# Single substitutions in a minibinder against a DWNN domain-containing protein

Target, a DWNN domain-containing protein from *Gouania willdenowi* (possibly one domain of it): MAHIHYKFSSKLSYATVVFDSPHITLSDLKNQIMGREKLRAADCDLQITSAQTKEEYTDDNDLIPKGSSVIVRRIPIIGGRSKSSKTHKV

Starting binder, 93 residues: SKKLIRRQKRLARKVIRFLLRAVKKIKNSKKAREFRAAVKKLLKIYKELLKNPAAFEEFKAEAVDIMFEYDEETKEALGKSSKELMEKMASAQ

Predicted structure:
């Protein structure tokens, strides 16, 4: 089993995400962290930074190798329209 | 522009003062220790911001995450939510 270790920048302790491959995409990692932390995509996005390189992962298709450690920050969604308003076209 | 830099520093200072007041008044607990540690780290970024305006984006991201996490603690300590200040920081350029 492969692991990513993540820590919210505002907290002291790490948690883990487990998966079955040499890499996880940034998009999948965000989804797993959001699910584990019970965060809703309507409320916030996540900023994911490599703890090793200090560089931010920005492309949803970026591959993050197993065993990586990342720092997580929440980015509140503010002042925007709900995406659900687009579902009224039918 | 230097007008934007002054506005950024003023807002960052307001956030730091708010959070420092909260950590001074909070009762000791595991969560309080985490909150104080988070604010101490933010102070290091603030000191860098005073020297280098490029540090503002890191300060903003860190400050917002702290205010998001410790809103209940700030309510308990200061009698007011961090939500308005957090939103102002999050929307800042």
């Amino acid at each position: 089993m492969a692991h990513i270790h993540y820590k919210f920048s505002s907290k002291l302790s790490y948690a883990t995400v487990v998966f079955d491959s040499p890499h996880i995409t940034l998009s999948d990692l965000k989804n797993q962290i959001m699910g584990r932390e019970k965060l809703r995509a309507a409320d916030c996005d996540l900023q994911i930074t490599s703890a090793q390189t200090k560089e931010e992962y920005t492309d949803d298709n970026d591959l993050i190798p197993k065993g990586s450690s990342v720092i997580v920050r929440r980015i509140p969604i503010i002042g925007g329209r709900s995406k659900s308003s687009k579902t009224h076209k039918v | 522009s230097k007008k934007l830099i002054r506005r950024q520093k003023r807002l960052a200072r307001k956030v730091i003062r708010f959070l420092l007041r909260a950590v001074k008044k909070i009762k000791n607990s595991k969560k309080a220790r985490e909150f104080r540690a988070a604010v101490k780290k933010l102070l290091k970024i603030y000191k860098e911001l005073l020297k280098n305006p490029a540090a503002f984006e890191e300060f903003k991201a860190e400050a917002v995450d702290i205010m998001f996490e410790y809103d209940e603690e700030t309510k308990e300590a200061l009698g007011k939510s961090s939500k308005e200040l957090m939103e102002k920081m999050a929307s800042a350029q």

The site joins two stretches of the target. One runs from K7 into a loop bearing S9, S10, K11 and L12. The other is a strand carrying R73, R74 and P76, followed by I78. The surface is thus largely basic and polar, with some nonpolar patches. The binder meets it mainly with helix 3, supported by helices 2 and 4.

All structures and binding effects here come from computation, not measurement. Each variant is built on the running best and compared with it.

## 1. D65L

D65L is predicted to be a heavy loser for binding. In helix 3, binder D65 forms a salt bridge with target R74, hydrogen-bonds to the S10 side chain and the backbones of S10 and R74, and rests against R73. Leucine can make none of these polar bonds, which probably explains why the variant has no reliable placement on the target.

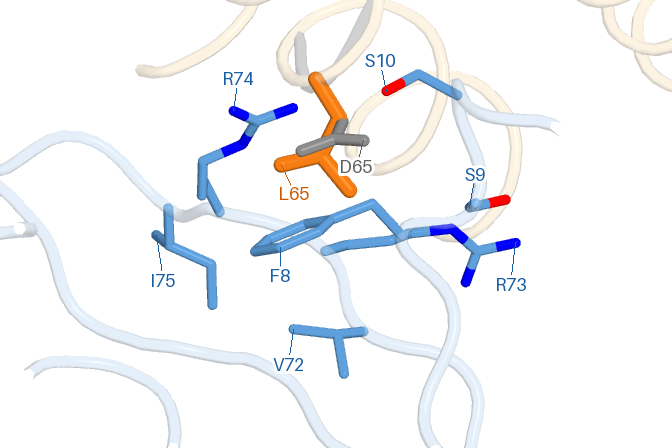
D65L laid onto the earlier design's pose near target S10, R73 and R74, with the old side chain gray, the new one orange and target residues blue. The close-ups each come from a single predicted structure, whose polar contacts are dashed; a bond that most other predictions lack is treated as absent in the text.

## 2. D65P

Predicted binding strength for D65P is far lower than for the running best, and no dependable complex emerges. Proline removes the carboxylate that links target S10 and R74, and it may also distort helix 3. Since helix-friendly leucine fails too, the missing carboxylate is the simpler shared explanation.

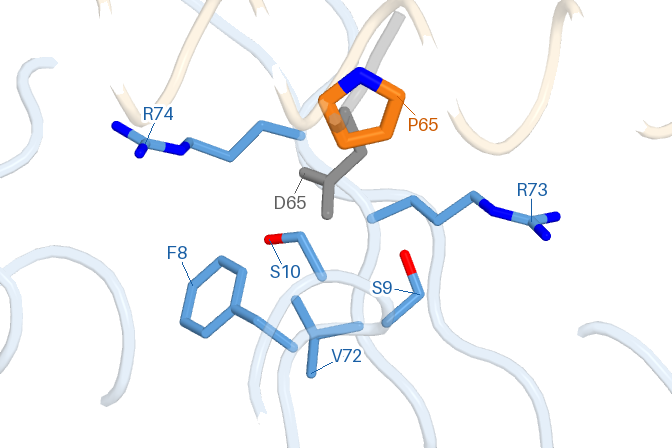
D65P shown with target S9, S10, R73 and R74.

## 3. E69N

Provided E69N is present, the binder's hold is expected to loosen. Binder E69, a helical turn beyond D65, lies against target K11 and forms salt bridges with K11 and R74. Asparagine is shorter and neutral, so it presumably cannot keep that pairing, although the variant's placement is too uncertain to assign contacts.

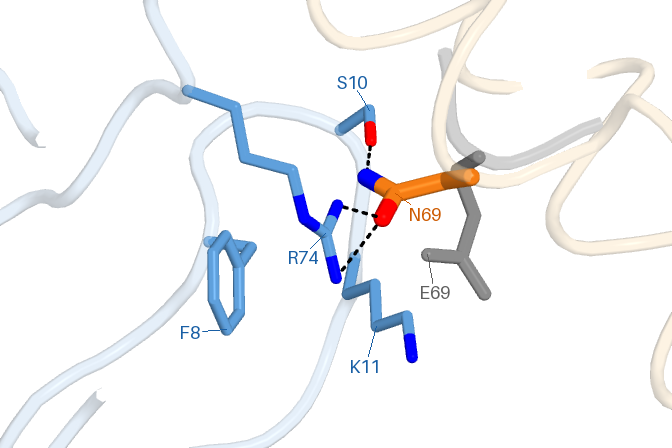
E69N shown with target S10, K11 and R74.

## 4. E69R

With E69R in place, computed binding falls sharply, and the model settles on no trustworthy arrangement. Arginine puts a positive charge where glutamate pairs with target K11 and R74, probably turning attraction into repulsion. The starting design remains the running best.

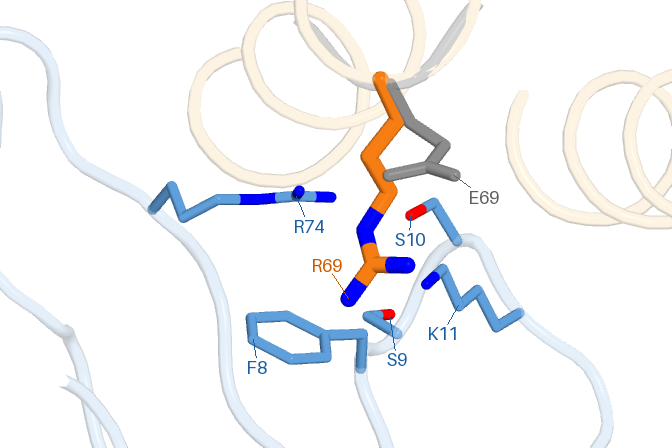
E69R laid onto the earlier design's pose near target S10, K11 and R74.

## 5. F68L

Our model estimates that F68L greatly boosts binding. In helix 3, binder F68 lies against target R74 and P76. The smaller leucine keeps only the R74 contact, while neighboring binder E69 gains packing against target S10.

One interpretation is that removing the bulky ring lets the helix sit better against the target loop, outweighing the lost P76 contact. F68L is carried forward.

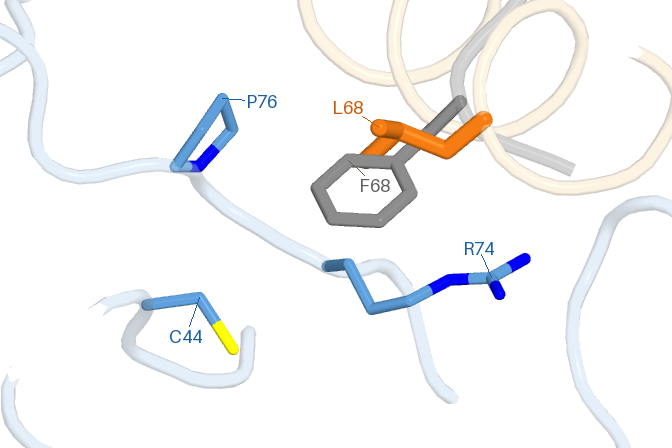
F68L shown with target C44, R74 and P76.

## 6. E69Y

E69Y rates as a major loss for predicted binding. In the running best, binder E69 touches target S10 and K11 and pairs with the charges of K11 and R74. The tyrosine variant cannot be placed with confidence. Its ring and hydroxyl could in principle pack and hydrogen-bond, but apparently do not replace a negative charge.

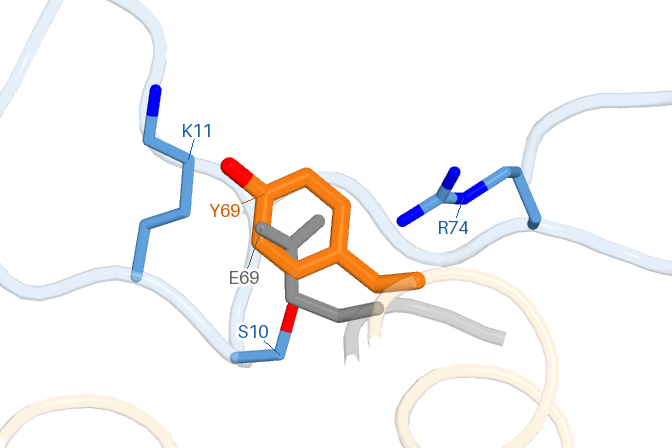
E69Y shown with target S10, K11 and R74.

## 7. E62L

Modelled binding for E62L appears much weaker than for the running best. Binder E62, a turn before D65 in helix 3, hydrogen-bonds to target S9 and forms a salt bridge with R73, so it too links the loop and the strand. Leucine can do neither, a likely reason that no well-defined complex is obtained.

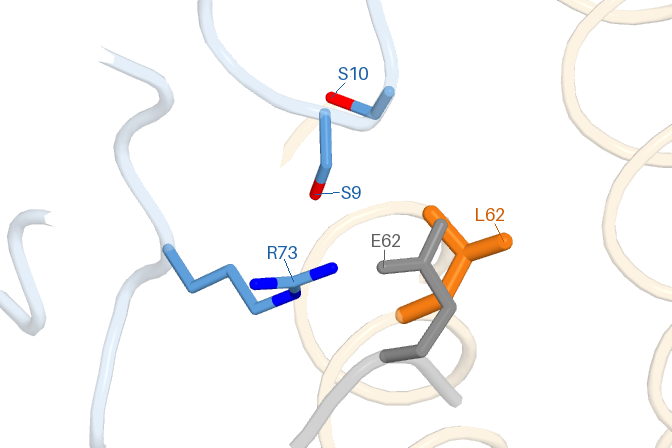
E62L shown with target S9, S10 and R73.

## 8. E69K

When E69K is present, the binder's predicted hold loosens greatly, and its position on the target becomes uncertain. Lysine would face target K11 and R74 with a like charge. Amide, aromatic and basic replacements all fare poorly at binder position 69, which points to the lost acidic group as the common cause.

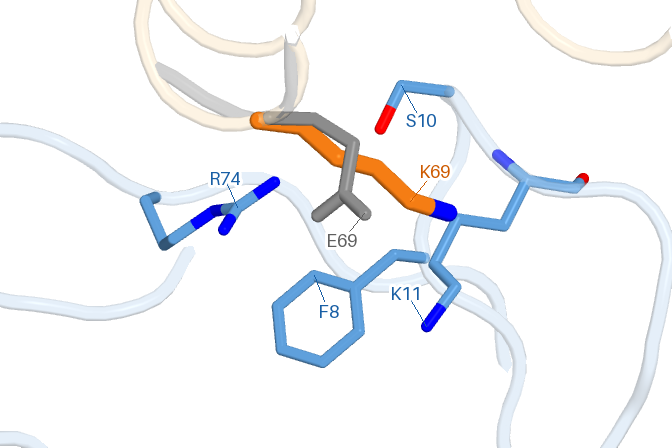
E69K laid onto the earlier design's pose near target S10, K11 and R74.

## 9. E34W

With E34W in place, predicted binding drops steeply. Binder E34 in helix 2 rests against target L12, and tryptophan does the same. Elsewhere, binder A38 loses its contact with target S10, while binder A90 gains one with target P76.

A large nonpolar ring might seem a good partner for leucine, but it may shift helix 2 against the loop. These modest contact changes do not fully explain so large a loss.

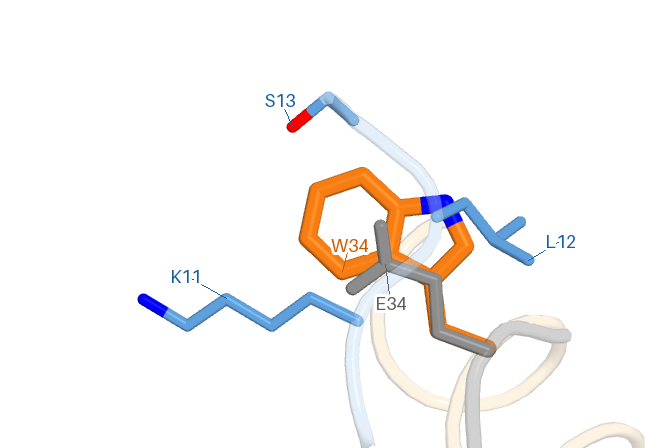
E34W shown with target K11, L12 and S13.

## 10. K41D

The model estimates that K41D strongly diminishes binding. Binder K41 in helix 2 sits near the like charge of target K7, so an acidic residue could look attractive. However, the lysine also hydrogen-bonds to the side chain and backbone of target S9. The variant yields no credible bound geometry, perhaps because aspartate is too short and cannot donate hydrogen bonds as lysine does.

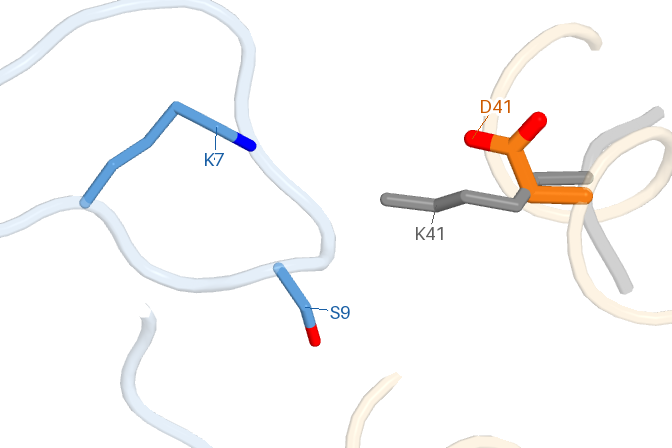
K41D shown with target K7 and S9.

## 11. I66P

I66P loses by a wide margin in predicted binding, leaving the complex unresolved. Binder I66 only grazes target S10, so direct contacts do little to explain the result. Proline lacks the backbone hydrogen that helical bonding requires, and here it probably disturbs helix 3 right beside binder D65.

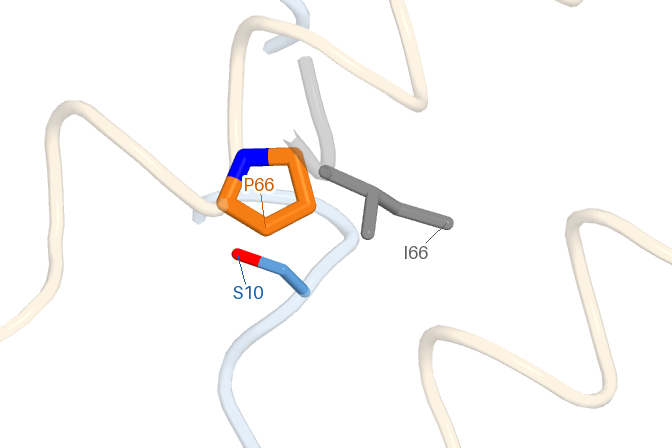
I66P shown with target S10.

## 12. A92S

Computed binding strength for A92S seems about level with the running best. Binder position 92 lies in a loop near the C terminus, where neither alanine nor serine makes a lasting contact with the target. The added hydroxyl appears to have no partner there, and the substitution is not kept.

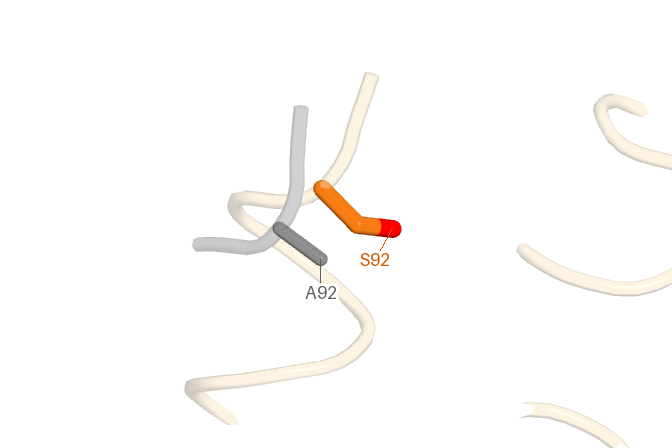
A92S, with no target residue near enough to be drawn.

## 13. E62Q

Provided E62Q is present, the binder's hold is expected to weaken greatly. Glutamine keeps the hydrogen bond to the target S9 side chain and adds packing and a backbone hydrogen bond there, but the salt bridge with target R73 disappears. Binder K41 also loses its bond to the S9 side chain, binder A38 leaves target S10, and binder A90 gains contact with target P76.

Because glutamine is nearly the same shape as glutamate, the result suggests that charge matters at position 62 and that extra contact with S9 cannot compensate.

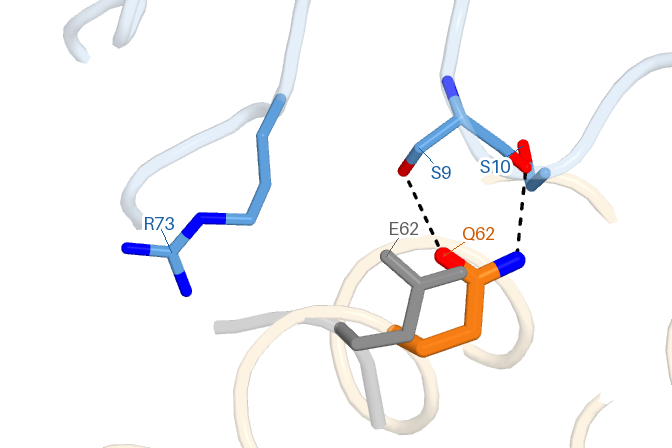
E62Q shown with target S9, S10 and R73.

## 14. K41I

With K41I in place, modelled binding falls a long way, and no reliable placement is found. Isoleucine removes the like charge near target K7, but with it the amino group that can bond to target S9. As with aspartate, losing those hydrogen bonds seems to cost more than relieving the repulsion returns.

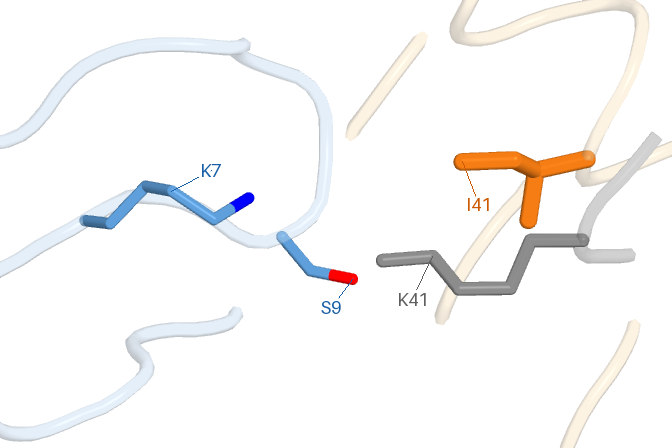
K41I shown with target K7 and S9.

## 15. A61L

Our model estimates that A61L improves binding. Binder A61 in helix 3 makes only glancing contact with target Q47 and R73. Leucine brushes the same residues and also target I75, while binder I66 now settles against target S10.

The larger nonpolar side chain may fill spare room beside the strand, although such light contacts make this explanation tentative. A61L joins F68L in the running best.

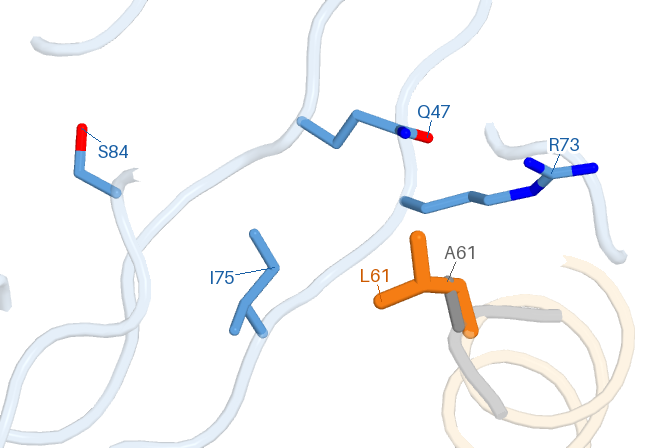
A61L shown with target Q47, R73 and I75.

## 16. E62T

E62T counts as a severe loss for predicted binding and gives no convincing bound arrangement. Threonine has a hydroxyl, but it is short, neutral and less suited to a helix. Like leucine and glutamine at this binder position, it cannot form glutamate's salt bridge with target R73, the most plausible shared defect.

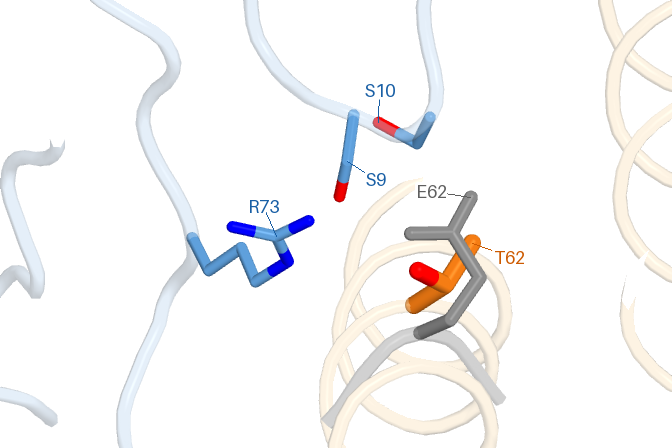
E62T shown with target S9, S10 and R73.

## 17. K41P

Predicted binding strength for K41P is lower than for the running best. Proline has no persistent contact with the target, so lysine's hydrogen bonds to target S9 are gone. Binder D65 also shifts its packing from target R73 to S10.

The lost S9 bonds again offer a likely cause. The contacts do not explain why proline costs less than aspartate or isoleucine, and those variants lack A61L, so the comparison is indirect. K41P is not retained.

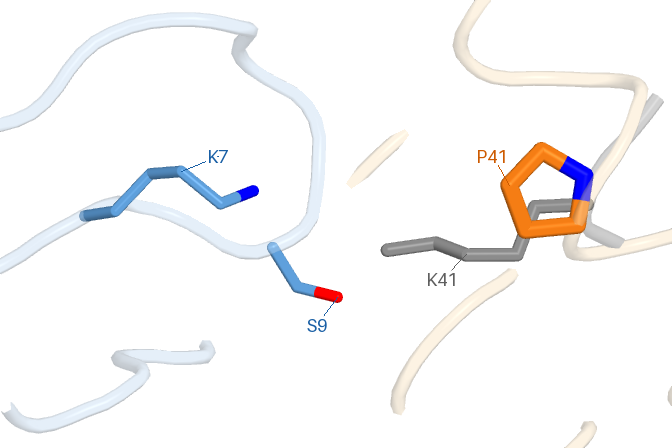
K41P shown with target K7 and S9.

## The final design and what the target favors

The best design overall is A61L+F68L. It is predicted to bind far better than the starting design, and its interface is modelled with confidence.

Final binder: SKKLIRRQKRLARKVIRFLLRAVKKIKNSKKAREFRAAVKKLLKIYKELLKNPAAFEEFKLEAVDIMLEYDEETKEALGKSSKELMEKMASAQ

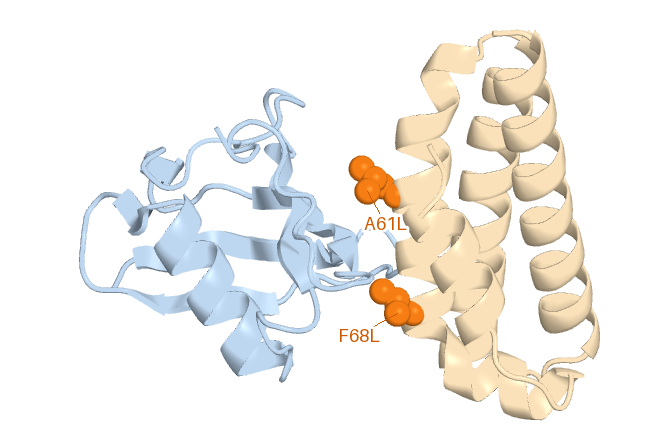
The whole final complex, with the target pale blue, the binder pale orange and the side chains changed by A61L+F68L as orange spheres.

The predictions favor an acidic face on binder helix 3 that engages the target's basic residues and serine loop together. Binder E62 pairs with target R73 and S9, binder D65 with target R74 and S10, and binder E69 with target K11 and R74. On helix 2, they favor lysine at position 41, apparently as a long hydrogen-bond donor to target S9, despite the nearby target K7.

Beside this polar core, the predictions favor medium-sized nonpolar side chains, with leucine preferred over alanine at binder position 61 and over phenylalanine at 68. Binder A38, E58, V64, Y70, M86, E87 and A90 also contact the target in the final model, but their preferences are untested.

The changes to avoid, according to the predictions, are neutralizing or reversing the charges at binder positions 62, 65 and 69, giving up the hydrogen bonds of K41, placing tryptophan at 34, and introducing proline into the interface helices.